Substitutions in a minibinder against a pectinesterase inhibitor domain-containing protein

The target was a pectinesterase inhibitor domain-containing protein from Solanoideae.

Target sequence: MENKGLFFLLLLIFCYMKNSNGDQIDDICKKNLDPNLCANSLRKDPKGSSDDFKGLANTILNQCLNNAKENLGQVQKLAPNKCQQICIQQYNLCINTYIPNSVTQLRSDQFTQAIGSILQSGDRALTCEDSCGQSQLSQKNNDFAHLVLVSADVLKTKLQ

Starting binder sequence: VVLAIARLAARADNNDDLTEEEREEILEAIREFRFALVQRPVRRAARSGGDPDEFAELEEALRRLR

Structure prediction before any mutation:
């Protein structure tokens, strides 16, 4: 067995592998279409960005949930019309059904289903955009759908 | 896109049971959603007659997603 020098090298490797959220986040996010948004989203909740993949993935799905709730609040401030009603319905589906389903599926190691559910929530924002056309909601719909895509890319790393 | 996404969400499988065909279906669903997402900004920029730098950046985003 080697001396203290090898032990310190192995310890450094172990610590680097075990508890480097920045290193693990960089590995997850390097293949993402938006590596910076991926990394920033995963670092936004240090407690949620724990030592394992499922904690990190849970963090970014919760960012999607928070974004959907913020967008619903903005939609609710609009003048009542048919497009506003459709957008309320779409973001409620994200908040009450598709994002929670994705979180549950992630916790059950159902990564295929979790990807499908989060993509369905993104498709809700695109449906809102199509219903209203270009509007003051367009940037928020796009930003939410983009975060959904980033989140799907995070979950996809478990399929490789 | 909508049908592929719905089928993925309804699956009861986990990753350990995926066939190669099923994995390719998931990757295709992600690619299709990516394309659907960027089509709208590109059409919007083209209609605006807009800033060439903005349009070039949107085209670059499209290339990265393909």
């Amino acid at each position: 067995m080697e001396n203290k020098g090898l032990f310190f090298l192995l310890l450094l490797i172990f610590c680097y592998m075990k508890n480097s959220n920045g290193d693990q986040i960089d590995d997850i996010c390097k293949k993402n279409l938006d590596p910076n948004l991926c990394a920033n989203s995963l670092r936004k909740d240090p407690k949620g960005s724990s030592d394992d993949f499922k904690g990190l993935a849970n963090t970014i799905l919760n960012q999607c949930l928070n974004n959907a709730k913020e967008n619903l609040g903005q939609v609710q401030k609009l003048a009542p019309n048919k497009c506003q009603q459709i957008c309320i319905q779409q973001y409620n589906l994200c908040i009450n059904t598709y994002i929670p389903n994705s979180v549950t599926q992630l916790r059950s190691d159902q990564f295929t289903q979790a990807i499908g559910s989060i993509l369905q929530s993104g498709d809700r924002a695109l449906t809102c955009e199509d219903s209203c056309g270009q509007s003051q909601l367009s940037q928020k719909n796009n930003d939410f759908a983009h975060l959904v895509l980033v989140s799907a890319d995070v979950l996809k790393t478990k399929l490789q | 896109v909508v049908l592929a996404i719905a089928r993925l969400a309804a699956r009861a499988d986990n990753n350990d049971d995926l066939t190669e065909e099923e994995r390719e279906e998931i990757l295709e669903a992600i690619r299709e959603f990516r394309f659907a997402l960027v089509q709208r900004p590109v059409r919007r920029a083209a209609r605006s007659g807009g800033d060439p730098d903005e349009f070039a950046e949107l085209e670059e985003a499209l290339r990265r997603l393909r």

All structures and outcomes reported here were computed, and none came from measurement.

(1) The first mutant changed L to Q at position 8, in helix 1 of the binder. The predicted effect on binding was positive. L8 had rested against target G116, whereas the polar Q8 had no lasting contact with the target. The binder shifted, with its I5 leaving target L119 and Q120, its A9 leaving G116, and its L37, in helix 2, meeting target L126. Loosening helix 1 may have allowed helix 2 to sit better. This mutant became the working design.

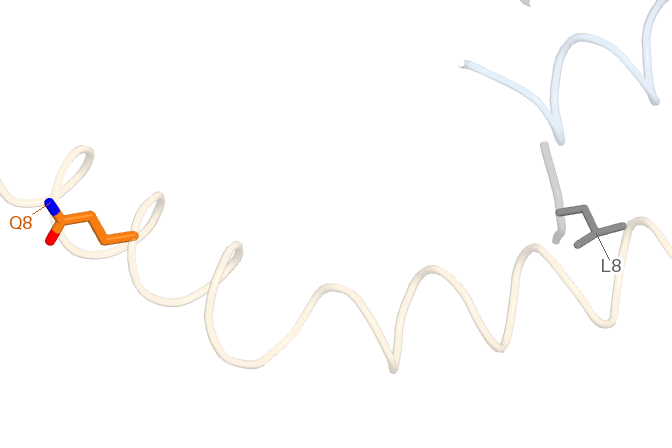
L to Q at position 8, with the old binder laid onto the new pose; close-ups show the old side chain in gray, the new one in orange and target residues in blue, though none is near enough to appear here. These views use one predicted model apiece and draw its polar contacts as dashes; only those that persist from model to model count as bonds in the text.

(2) Carrying F to M at position 33 and E to V at position 54, the binder was predicted to bind far more weakly than the working design. F33, in helix 2, had lain against target L119, G122, D123, L126, A145, V148 and L149, while E54, in helix 3, had only grazed target Q134. The mutant could not be placed reliably on the target. Removing the ring from a largely nonpolar patch was the likelier cause, but the substitutions were not separated. Neither was kept.

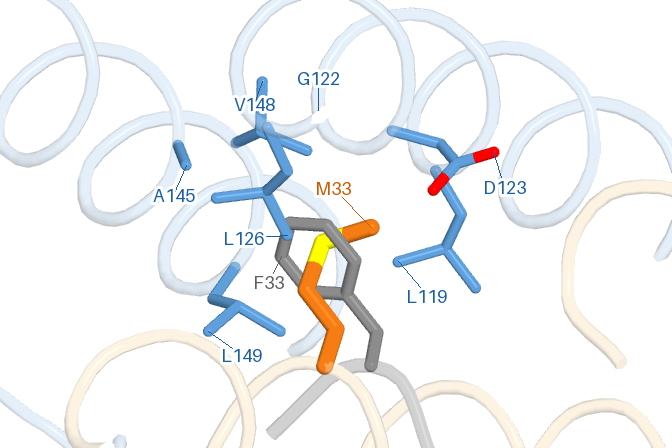
F to M at position 33, with target L119, G122, D123, L126, A145, V148 and L149.

(3) For L to D at position 27 together with F to L at position 33, predicted affinity showed a large decline from the working design. L27, in helix 2, had packed against target K156, and F33 had filled the nonpolar patch. No dependable model of the complex emerged, so the contacts could not show whether the new charge, the smaller side chain or their combination was responsible. The pair was discarded.

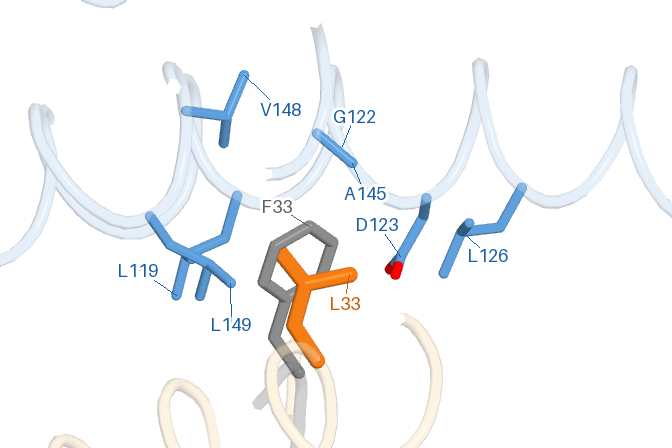
F to L at position 33, beside target L119, G122, D123, L126, A145, V148 and L149.

(4) The mutant assessed next had only F to V at position 33, and its computed binding was far weaker than that of the working design. Its position on the target was uncertain. Valine is short, branches close to the backbone and is less suited to helices, so it probably could not span the patch between target L119 and L149 as the ring had. F33 was retained.

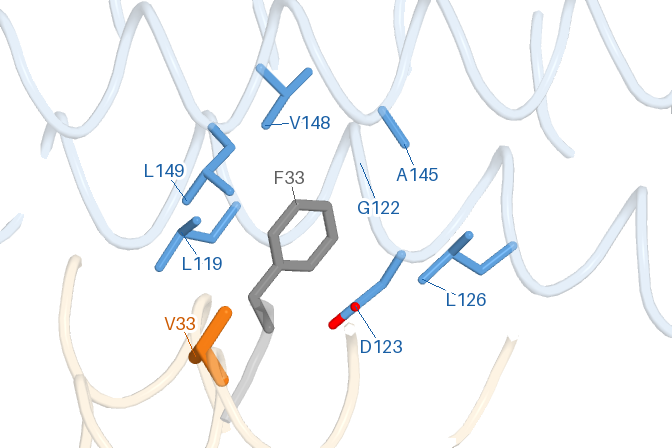
F to V at position 33, laid onto the earlier design's pose, with target L119, G122, D123, L126, A145, V148 and L149.

(5) Changing P to Q at position 41 gave a predicted improvement. P41, in helix 2, had made no stable contact, whereas Q41 formed a hydrogen bond to target N142. Binder R34 gained packing against target L33, and binder R40 against L126. Binder L37 exchanged target L126 and L149 for H146, and R44 lost its packing against target Q134. The benefit may have come from the new bond, from relieving the strain that proline puts on a helix, or from both. The substitution was carried forward.

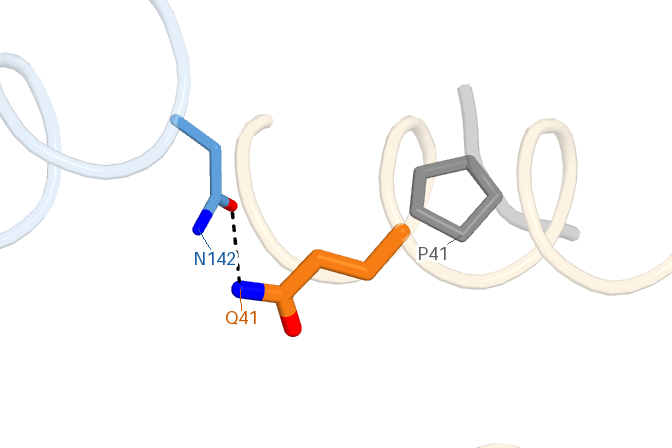
P to Q at position 41, with target N142.

(6) The predicted effect of F to L at position 33, now made alone, was neutral. Leucine kept contact with target L119, G122, L126 and L149, but not with D123, A145 or V148. New packing of binder I30 against target L119, and of binder L37 against N142, may have compensated. Leucine was thus tolerated here, although this mutant differed from mutant 3 in having both L27 and Q41, which left the earlier decline unassigned. The working design kept F33.

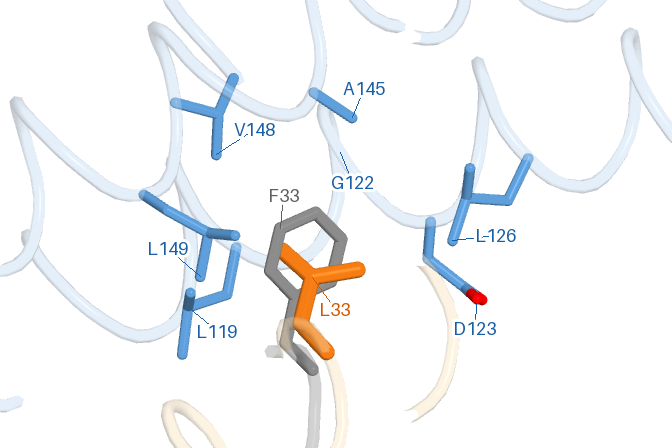
F to L at position 33, among target L119, G122, D123, L126, A145, V148 and L149.

(7) Carrying I to F at position 26, L to R at position 27, R to F at position 34 and R to M at position 44, the binder formed a far weaker modelled interaction than the working design. All four sites lay in helix 2. I26 had contacted target I115, L27 had met target K156, and R34 had lain against target L33 and L149. R44 had packed against target S138 and hydrogen-bonded to Q139. The mutant had no reliable bound arrangement. Crowding by the new rings, repulsion between R27 and target K156, and loss of the hydrogen bond were all plausible, but none could be singled out. The set was dropped.

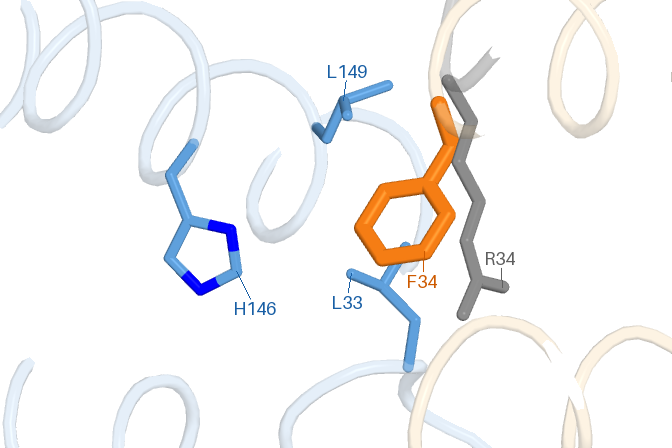
R to F at position 34, with target L33, H146 and L149.

(8) For D to P at position 13, predicted affinity showed no real departure from the working design. D13, in helix 1, had no persistent partner on the target, and P13 only brushed target Q113. Binder F33 lost its contact with target D123. The site appeared too peripheral to matter much, and the substitution was not adopted.

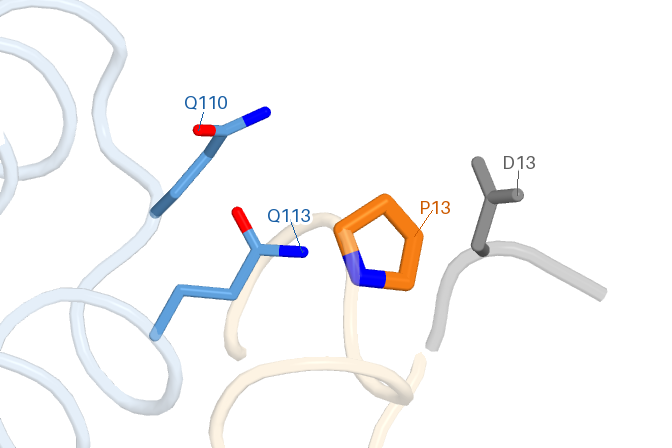
D to P at position 13, with the old binder laid onto the new pose and target Q110 and Q113 drawn.

(9) The next mutant combined R to L at position 23 with I to Q at position 30, and its predicted binding was far weaker than that of the working design. In helix 2, R23 had leaned on target L159, and I30 had sat against target I115, A152 and K156. The new contacts could not be established. A polar amide may have been a poor replacement for isoleucine on this mostly nonpolar surface, though the change at position 23 could also have contributed. Both were rejected.

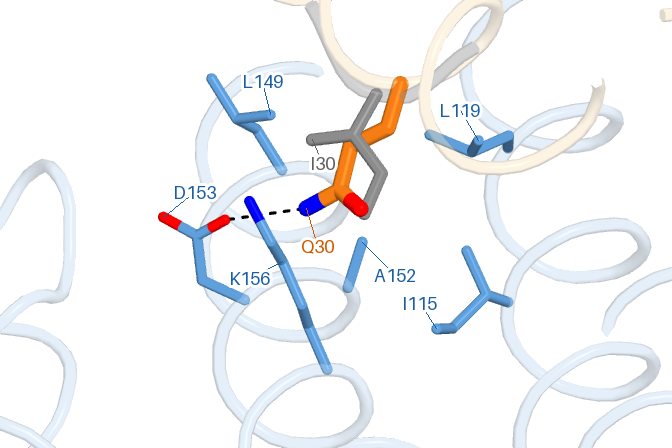
I to Q at position 30, with target I115, L119, L149, A152, D153 and K156.

(10) Changing R to G at position 47 was predicted to make little difference. R47, in helix 2, had made only marginal contact with target Q134, as did G47, although the binder shifted on the target. The long charged side chain seemed to contribute little in this design. The working design was unchanged.

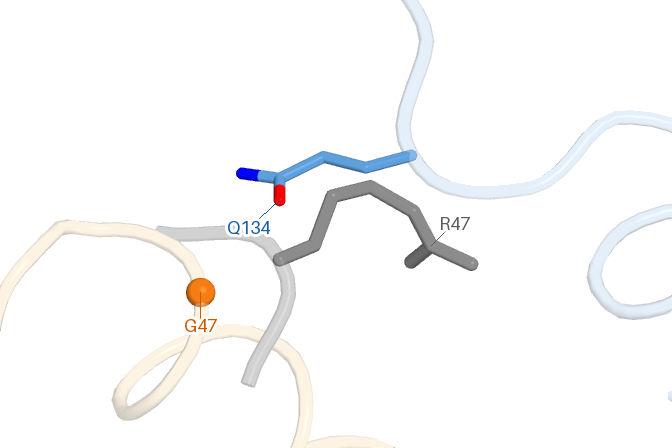
R to G at position 47, with the old binder laid onto the new pose and target Q134 drawn.

(11) The computed effect of F to Y at position 33 was neutral. Tyrosine preserved the contacts of the phenylalanine ring and added a hydrogen bond to the backbone of target A145. Meanwhile, binder R34 lost target L33, and binder L37 lost H146. These losses, or the cost of removing a hydroxyl group from water, may have offset the new bond. The mutant was not taken forward.

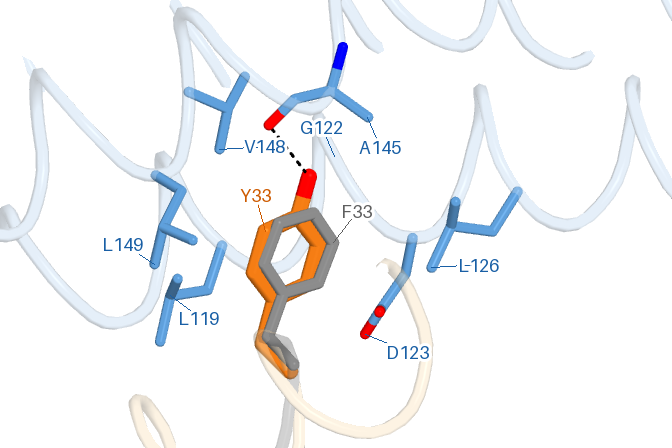
F to Y at position 33, with target L119, G122, D123, L126, A145, V148 and L149.

(12) Carrying A to S at position 29, the binder roughly matched the working design in predicted binding. Both small side chains, in helix 2, just reached target L119, which suggested that the added hydroxyl had little to engage. Binder R44 gained packing against target Q139, while binder R23 came away from L159. A29 stayed in the working design.

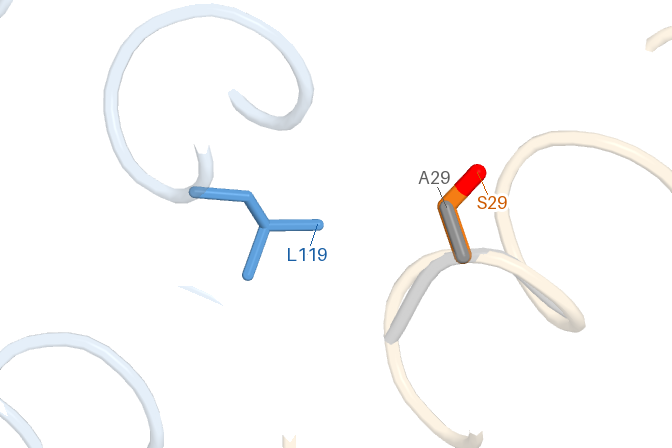
A to S at position 29, with target L119.

(13) This mutant combined A to T at position 29, F to Y at position 33, A to R at position 36 and R to H at position 44. Predicted affinity improved over the working design. T29 remained at the fringe of target L119, and Y33 again bonded to the backbone of target A145, though it no longer touched L126. Where A36 had skimmed target L126, R36 formed a salt bridge with target D123. H44 kept the arginine's contacts with target S138 and Q139 and added a hydrogen bond to Q134. Elsewhere, binder L18 and I26 replaced R23 against target L159, binder L37 regained L126, binder I30 lost A152, and binder R34 lost target L33. Because tyrosine alone had been neutral, the new polar contacts at positions 36 and 44 were plausible sources of the gain, but neither was tested separately. All four substitutions entered the working design.

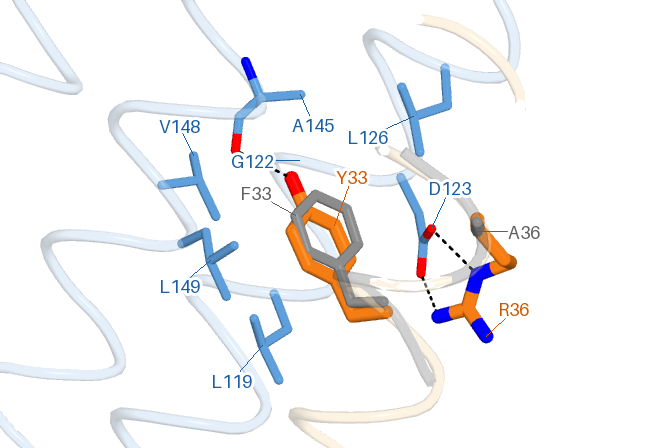
F to Y at position 33 and A to R at position 36, with target L119, G122, D123, L126, A145, V148 and L149.

(14) The mutant with A to K at position 9 had predicted binding on par with that of the working design. Neither residue held a contact with the target from this site in helix 1, so the added charge apparently found no partner. The substitution was set aside.

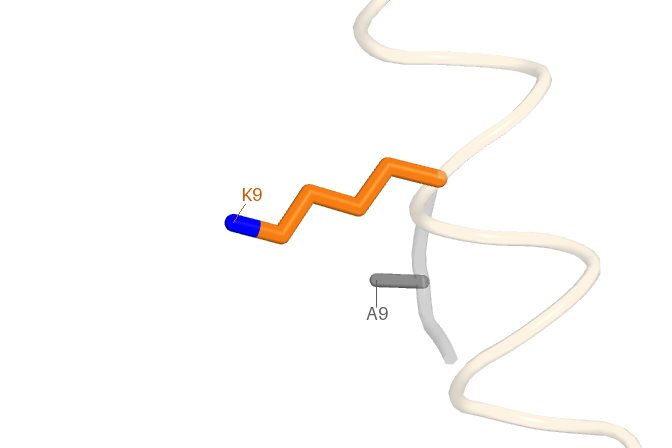
A to K at position 9, with the old binder laid onto the new pose and no target residue near enough to draw.

(15) Changing L to D at position 27 along with V to I at position 42 gave a predicted improvement. L27 had simply packed against target K156, whereas D27 formed a salt bridge with it. Position 42, also in helix 2, had no lasting target contact before or after. Binder R40 gained packing against target E129, and binder I26 lost I115. H44 traded its hydrogen bond to target Q134 for one to S138 and packed against Q139. The charge pair was the most direct explanation, although an indirect effect of I42 was not excluded. D27 had also been present in mutant 3, so any benefit probably depended on the rest of the interface. Both substitutions were kept.

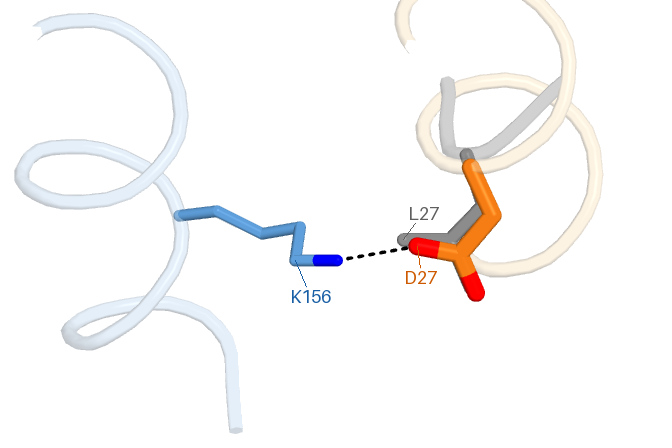
L to D at position 27, with target K156.

(16) The predicted effect of D to P at position 13, repeated on the updated working design, was neutral. Neither residue engaged the target consistently, and binder H44 lost its hydrogen bond to target S138. As in mutant 8, the site seemed to lie outside the functional interface, and D13 was retained.

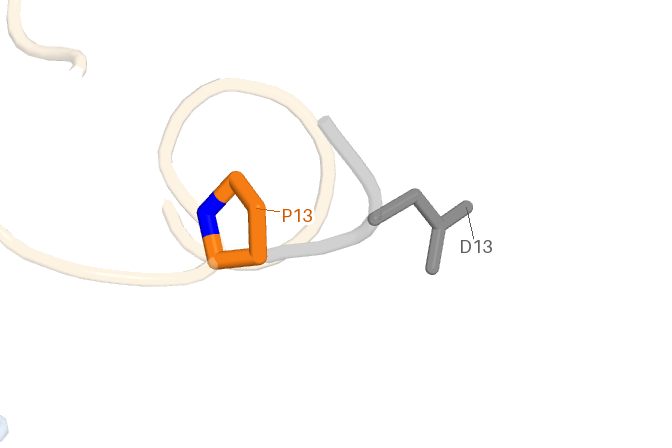
D to P at position 13, with the old binder laid onto the new pose and no target residue within drawing range.

The best design overall was mutant 15, which had a confidently modelled interface and was predicted to bind far better than the starting binder. It differed from the start in carrying Q8, D27, T29, Y33, R36, Q41, I42 and H44.

Final binder sequence: VVLAIARQAARADNNDDLTEEEREEIDETIREYRFRLVQRQIRHAARSGGDPDEFAELEEALRRLR

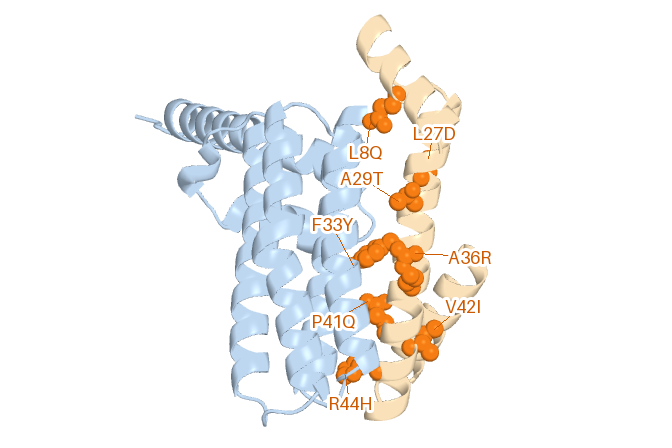
The whole final complex, with the target in pale blue, the binder in pale orange and the side chains that differ from the start as orange spheres.

Taken together, the predictions favored an interface carried by binder helix 2, with no need for the original helix 1 contacts. At its center, position 33 called for a bulky, largely nonpolar side chain against target L119, G122, A145, V148 and L149. F and Y served about equally, as did L in one background. Hydrophobic I26, I30 and L37 extended this packing along the helix.

Around that core, the predictions favored complementary charges: an acid at position 27 for target K156, and arginines at position 36 for target D123 and at positions 40 and 43 for target D130. Polar Q41 and H44 suited the target surface formed by S138, Q139 and N142. Of these charged and polar residues, only Q41 was tested alone. The substitutions tried singly at positions 9, 13, 29 and 47 made little difference. The clearest things to avoid were valine at position 33 and proline at position 41. Methionine at position 33, a polar residue at position 30, aromatic rings at positions 26 and 34, and a positive charge facing target K156 also warranted caution, although each appeared only alongside other substitutions.